Nanobody variants against a NIPSNAP domain-containing protein

A glycine lies exposed on a helix of our target, a NIPSNAP domain-containing protein from Acidimicrobiia. Having no side chain, it leaves a shallow spot among larger neighbours, in a site that also takes in a second helix, a loop and a strand.

The target sequence: MVRMVRKAQVDSSDVARVRAWIERYTGYMAAADPEQVTVTSWMEAYGSYGQVYWMIDAPSLAVLDEFLERLPAEEGYREILKAGSELFVSGQTSDLLLKEV

Our starting binder, a nanobody (VHH) of 118 residues: ELQLVESGGGLVQAGGSLTVSCAASGRTMSTYTLGWSRQAPGKERELVAVIFMDGYATYADTVKGRFTISRDNAKNTLYLQMNSLKPEDTAMYYCAAYTFNVPGEKYWGQGTQVTVSG

Co-folded model of the target and the binder:
Amino acid sequence: MVRMVRKAQVDSSDVARVRAWIERYTGYMAAADPEQVTVTSWMEAYGSYGQVYWMIDAPSLAVLDEFLERLPAEEGYREILKAGSELFVSGQTSDLLLKEV
Amino acid sequence: ELQLVESGGGLVQAGGSLTVSCAASGRTMSTYTLGWSRQAPGKERELVAVIFMDGYATYADTVKGRFTISRDNAKNTLYLQMNSLKPEDTAMYYCAAYTFNVPGEKYWGQGTQVTVSG
Repeated sequence: MVRMVRKAQVDSSDVARVRAWIERYTGYMAAADPEQVTVTSWMEAYGSYGQVYWMIDAPSLAVLDEFLERLPAEEGYREILKAGSELFVSGQTSDLLLKEV
Repeated sequence: ELQLVESGGGLVQAGGSLTVSCAASGRTMSTYTLGWSRQAPGKERELVAVIFMDGYATYADTVKGRFTISRDNAKNTLYLQMNSLKPEDTAMYYCAAYTFNVPGEKYWGQGTQVTVSG
């Protein structure tokens, strides 16, 4: 099992719009490869305010890479990304890849 | 546990219309992202449409403008209205429910066959 942790810092005071976007982005990815990939979203309860984490779990790096390469080709994914571009701090999005111990 | 049962599939002529339904039981569907996928013989399963908890919907390029996904949380039912059907829309259609806050919670039904004849 591999896990990618995608992190982003919220840059908007419109809490409802941010929450709706997080649900759409997370839900889209969760539906895109339901057989192999699991996607969940989290926010820090203590620590950095507005830091959002996505956990993207796959059985292997090959499956994860194919999943991430396919998404930008889908219009639905691009539309969601475009709608969210103003909600997060530019340049503070990062990915961390983890392997199961 | 959420259970999903599809219905409404059948044989339809090209250019025709059909609505498939997905009834949920055991839990309310209101907290799930819902979707329709399809699988034609010898092909990979394809995501057709997704509807989110807030009612926003997305579609595959191949069906955009012809298909409409909707949800009725009061009736615990998901719908797919298919118009201007083509032979390439022939497939087994599956409804599915996903959470984004609970790891590994995914539900899908057994499918309903849609066959479009030219």

Numbering runs sequentially along each chain and follows no antibody scheme. The glycine is the target's G27. At the start, the binder's CDR1 rests against it, CDR2 spans both helices, and CDR3 reaches across to the loop and strand. Every structure and every change in binding here comes from a computer prediction, with nothing measured. Each variant is compared with the best design so far, which we call the reference.

1. Does V50→R, in CDR2, sacrifice binding strength? Yes, predicted strength is sacrificed. The binder's V50 only grazes the target's A31, and with arginine there the complex cannot be modelled with confidence. A long, charged side chain probably finds neither room nor a partner beside this nonpolar stretch of helix. The starting design remains the reference.

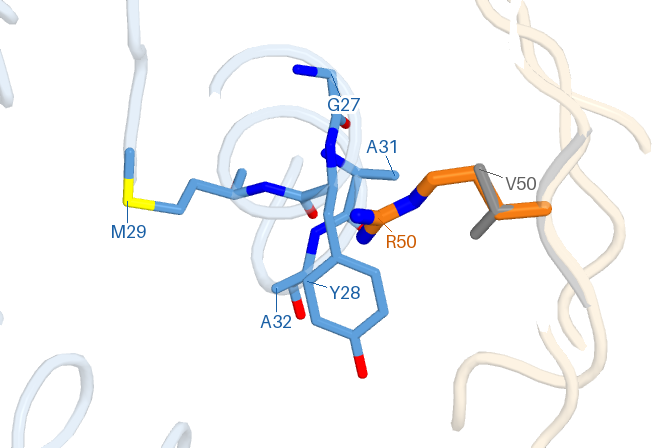
V50→R overlaid on the reference pose, with the old side chain gray, the new one orange, and target residues including Y28, A31 and A32 blue. Throughout, dashed lines are the polar contacts of just the one model drawn; only those that persist from model to model count as bonds in the text.

2. Tighter or looser binding after D54→Q, in CDR2? Looser, by the prediction. The binder's D54 forms a salt bridge with the target's R24, whereas the glutamine variant has no reliable placement. Glutamine can hydrogen bond but carries no charge, so the likely cost is the lost attraction to the arginine. We keep D54.

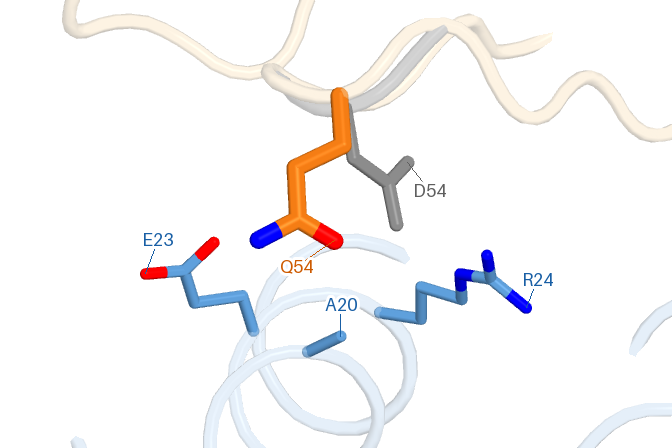
D54→Q overlaid on the reference pose, beside the target's A20, E23 and R24.

3. Does F100→T, in CDR3, reduce the binder's affinity for the target? No, predicted affinity seems to increase greatly. F100 lies against the target's E23 and T26, and its backbone hydrogen bonds to that of S41 in the target's strand. Threonine keeps the backbone bond and the T26 contact while giving up E23. The contacts alone do not explain the gain, though a small, beta-branched residue may suit pairing with a strand. This variant becomes the reference.

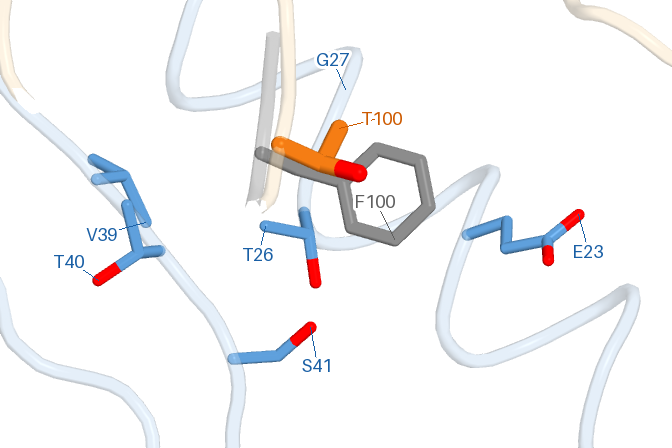
F100→T with the target's E23, T26 and S41.

4. Would ordering T33→Q, a CDR1 mutation, give us a better binder than we have now? No, we should expect a far worse one. The binder's T33 sits directly against the target's G27, and with glutamine no dependable arrangement emerges. A glycine lets a partner come very close to the helix, and the longer side chain plausibly prevents that approach.

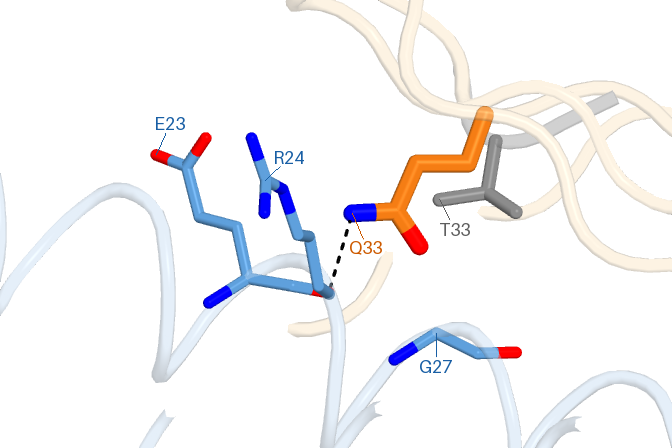
T33→Q with the target's E23, R24 and G27.

5. Up, down or flat: how does Y56→E, in CDR2, affect binding? Down, and the predicted fall is large. Tyrosine and glutamate both lie against the target's R24, and the binder's K106 even adds a hydrogen bond to the backbone of the target's V37, so the contacts offer little explanation. Glutamate forms no salt bridge here, and perhaps the arginine is better served by a broad aromatic face.

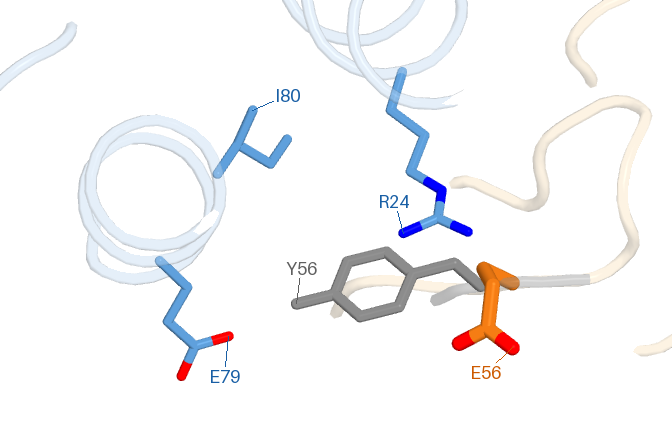
Y56→E with the target's R24, E79 and I80.

6. Can F52→V, in CDR2, be regarded as beneficial for engaging the target? No, it is predicted to be detrimental. F52 spans the target's R24, G27, Y28 and I80, while valine reaches only E23 and R24. Elsewhere the binder gains packing at R45 and V50 but loses some at T58, Y98 and P103, and its D54 comes near the like charge of the target's E23. The ring appears to seat the binder across both helices, and we keep it.

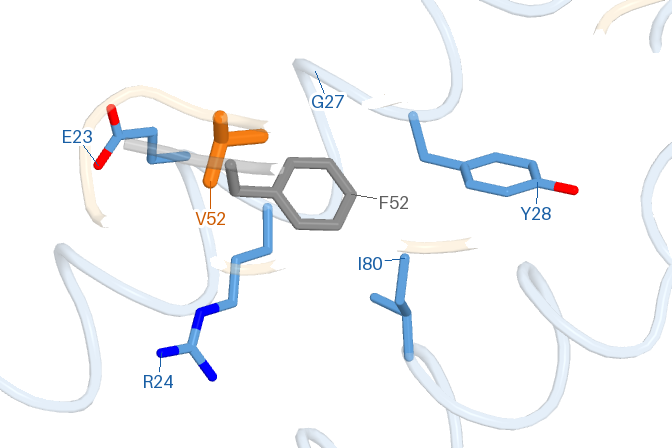
F52→V with the target's E23, R24, G27, Y28 and I80.

7. Does F52→I sacrifice binding strength? Yes, a great deal of predicted strength is lost. Where phenylalanine covers the target's G27 and extends to I80, the isoleucine variant yields no trustworthy pose. Isoleucine is also hydrophobic, which suggests that greasiness is not enough and that the reach and flatness of the ring matter.

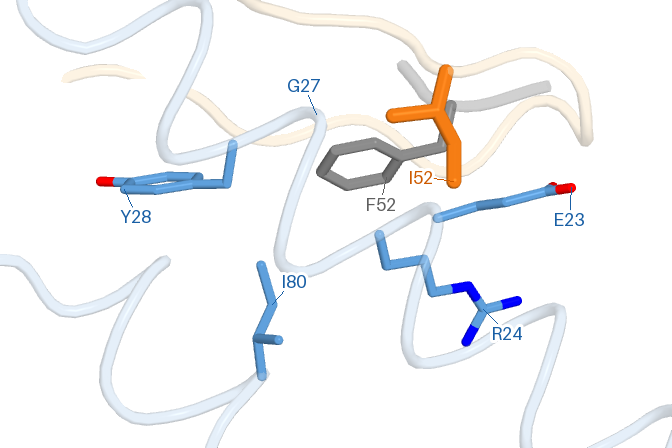
F52→I with the target's R24, G27, Y28 and I80.

8. Tighter or looser binding after F52→E? Far looser, as computed. The binder's position becomes uncertain, so we have no new contacts to inspect. Putting a carboxylate where the ring meets the target's G27, Y28 and I80 would probably strip water from a charge, at a cost that nearby R24 does not repay.

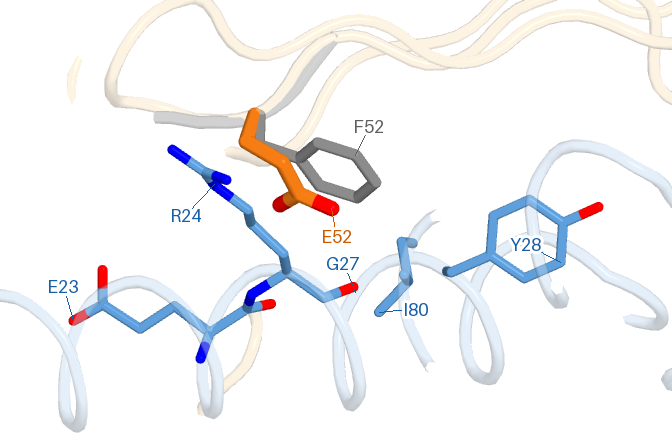
F52→E overlaid on the reference pose, among the target's R24, G27, Y28 and I80.

9. Does T33→N reduce the binder's affinity for the target? Yes, predicted affinity seems to decrease sharply. Threonine rests on the target's G27, but the asparagine variant cannot be placed convincingly. Since asparagine is shorter than glutamine, length alone is unlikely to explain both results. A polar amide may simply be a poor cover for this bare patch of helix.

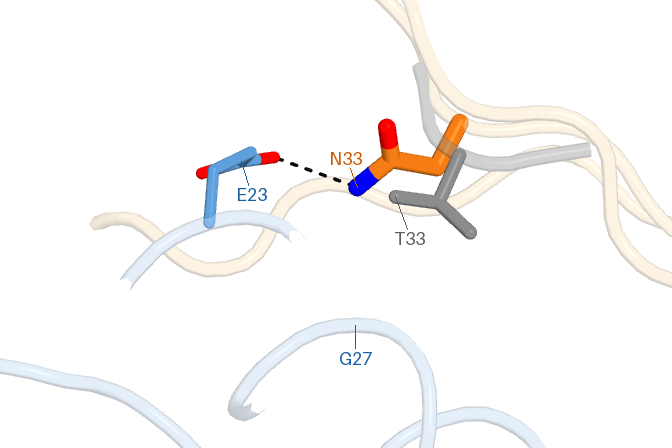
T33→N with the target's E23 and G27.

10. Would ordering T58→N, in CDR2, give us a better binder? No, the prediction is for a much worse one. In the reference, T58 lies against G76 and I80 on the target's second helix. Asparagine keeps G76 but trades I80 for the target's Y28. Threonine's methyl group may suit the nonpolar I80 better than an amide does, although this modest exchange hardly accounts for so large a drop.

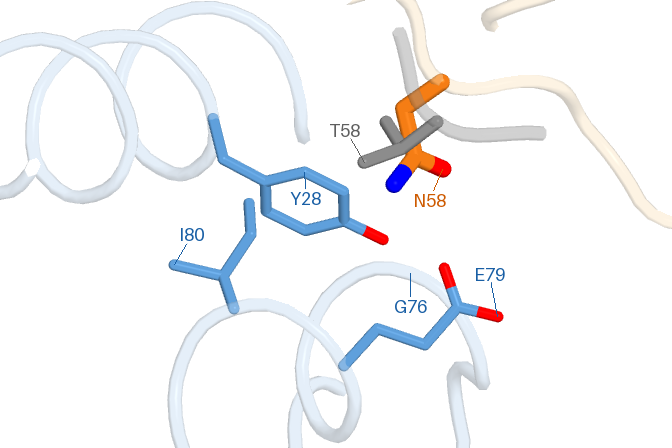
T58→N with the target's Y28, G76 and I80.

11. Up, down or flat: what does V102→A, in CDR3, do to binding? Up, according to the prediction. V102 only brushes the target's T40, whereas alanine settles against the target's W42. The binder's P103 leaves T40, and its K106 gains hydrogen bonds to the target's backbone at D33 and V37. The smaller side chain seems to let CDR3 lie more comfortably along the strand and loop. We carry V102→A forward alongside F100→T.

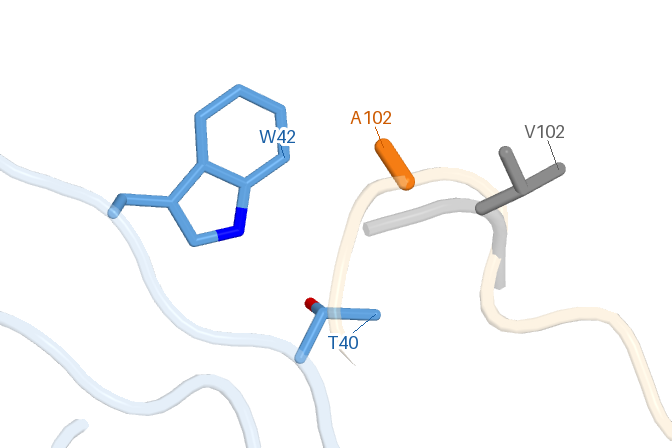
V102→A with the target's T40 and W42.

12. Can Y98→V, in CDR3, be regarded as beneficial for engagement? Yes, it is predicted to be beneficial. Valine keeps tyrosine's contacts with the target's A30 and A31. Around it, the binder's T100 gains a hydrogen bond to the target's E23, its K106 swaps a bond to the target's D33 backbone for one to T38, and its L47 shifts from the target's A31 to A32. A compact side chain apparently covers the alanines well enough while letting its neighbours adjust. This variant is now the reference.

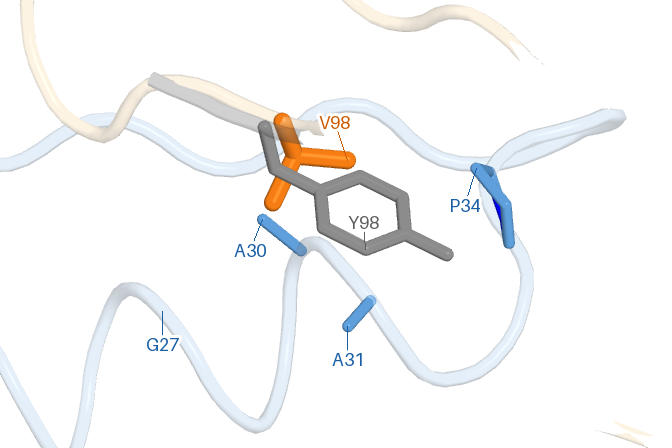
Y98→V with the target's A30, A31 and P34.

13. With CDR3 thus altered, does F52→E sacrifice binding strength? Yes, the predicted loss is again severe. In the reference, F52 still touches the target's R24, G27, Y28 and I80, and glutamate again leaves the complex without a credible pose. The changes in CDR3 do not appear to make a charge tolerable in this largely nonpolar spot.

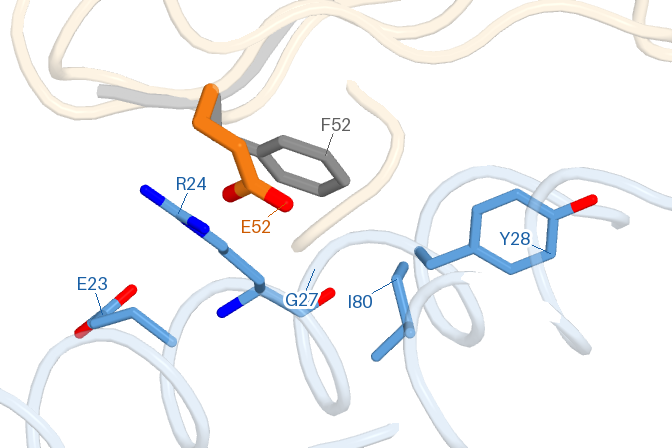
F52→E overlaid on the current reference pose, with the target's R24, G27, Y28 and I80.

14. Tighter or looser binding after F52→I on this same reference? Looser, as modelled. This time isoleucine can be placed, touching the target's E23, R24 and G27 but missing Y28 and I80. The binder's Y56 picks up I80 and its V50 meets the target's A31, yet the loss is not made good. As with valine, a branched side chain seems unable to span the helices, so F52 stays.

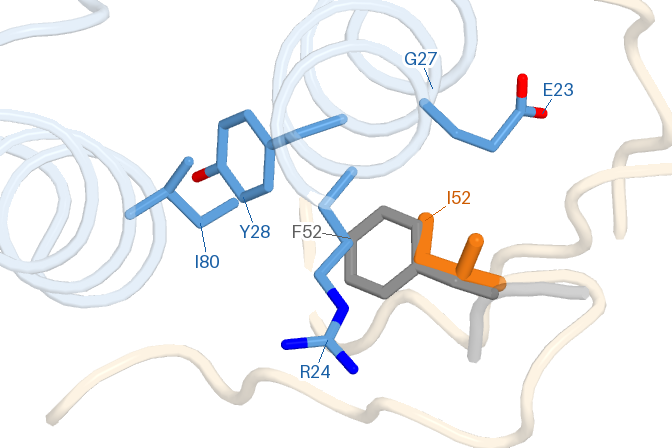
F52→I among the target's E23, R24, G27, Y28 and I80.

15. Does M53→K, in CDR2, reduce the binder's affinity? No, predicted affinity seems steady. M53 makes only glancing contact with the target's E23 in the reference, while lysine lies against it and forms a salt bridge. An exposed ion pair often gains little more than it costs in lost hydration and flexibility, which may be the case here. The reference keeps M53.

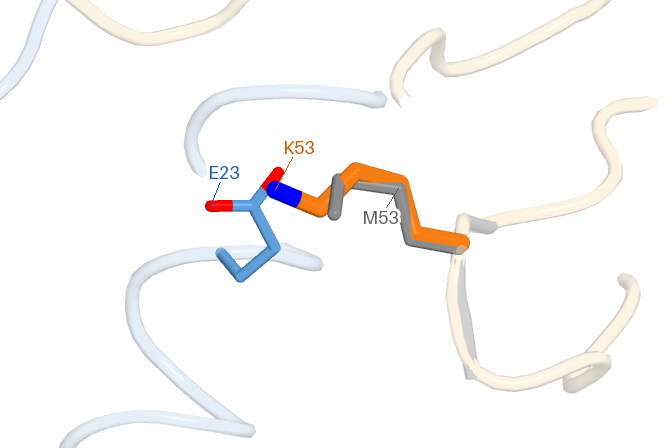
M53→K with the target's E23.

16. Would ordering T100→Y give us a better binder than we have now? No, we should expect a worse one. Both residues touch the target's E23 and T26, hydrogen bond to E23 and pair with the backbone of S41, so the contacts do not separate them. Still, tyrosine and phenylalanine both rank below threonine, which suggests that an aromatic ring fits less easily here.

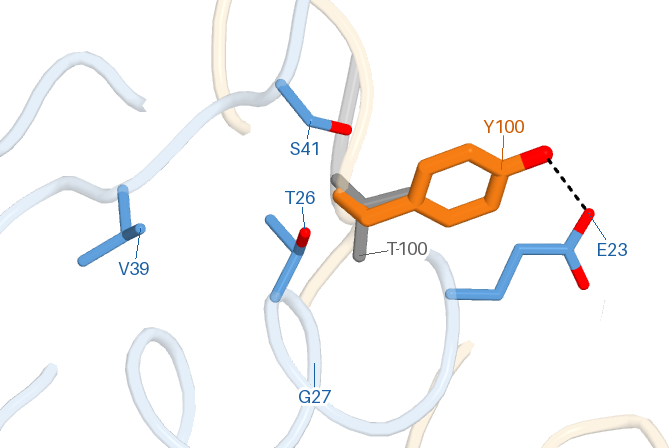
T100→Y with the target's E23, T26 and S41.

17. Up, down or flat: how does T33→V affect binding? Flat, in the prediction. Valine sits on the target's G27 just as threonine does, with nearly the same shape but no hydroxyl. Set beside glutamine and asparagine, this suggests that a compact, beta-branched shape is what counts. The reference keeps T33.

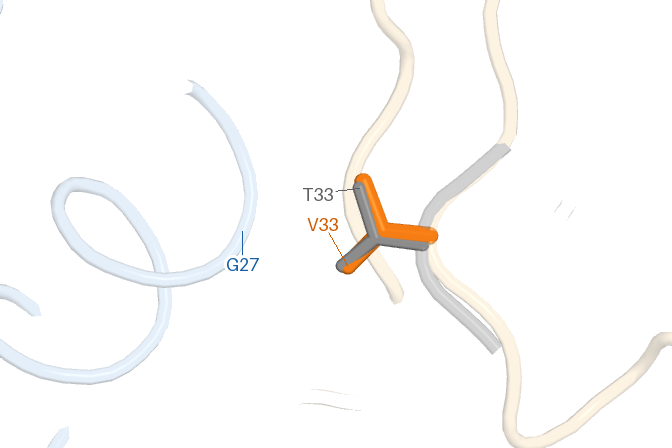
T33→V with the target's G27.

The best design overall carries Y98→V, F100→T and V102→A. It is predicted to bind far better than the start, and its interface is modelled with confidence.

Its sequence: ELQLVESGGGLVQAGGSLTVSCAASGRTMSTYTLGWSRQAPGKERELVAVIFMDGYATYADTVKGRFTISRDNAKNTLYLQMNSLKPEDTAMYYCAAVTTNAPGEKYWGQGTQVTVSG

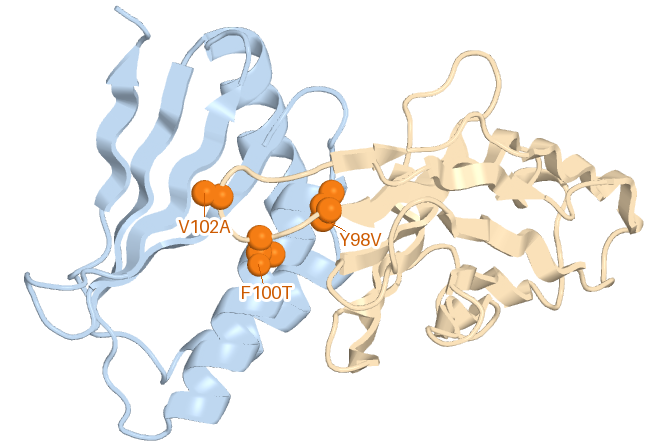
The whole final complex, with the target pale blue, the binder pale orange and the side chains that differ from the start as orange spheres.

What, then, does this target want from a binder? Around the target's G27, the predictions favor a close fit: phenylalanine at binder position 52 to span the helices, and threonine or valine at 33. They favor the binder's D54 and Y56 against the target's R24, its T58 against the target's G76 and I80, and its small, nonpolar V50 beside the target's Y28.

In CDR3 they favor compact residues: V98 over the target's A30 and A31, T100 paired with the backbone of the target's S41, and A102 against the target's W42. The modelled interface also has the binder's R45 and W108 meeting the target's E35, its K64 paired with the target's E75 and E79, and its K106 bonded to the loop and strand, though no variant tests these positions.

The predictions argue against arginine at binder position 50, valine, isoleucine or glutamate at 52, amides at 33, glutamine at 54, glutamate at 56, asparagine at 58, and aromatic bulk at 98 or 100. An added salt bridge at 53 brings no predicted gain. On the whole they favor keeping the rings of CDR2 against the helices and keeping the side chains at 98, 100 and 102 small.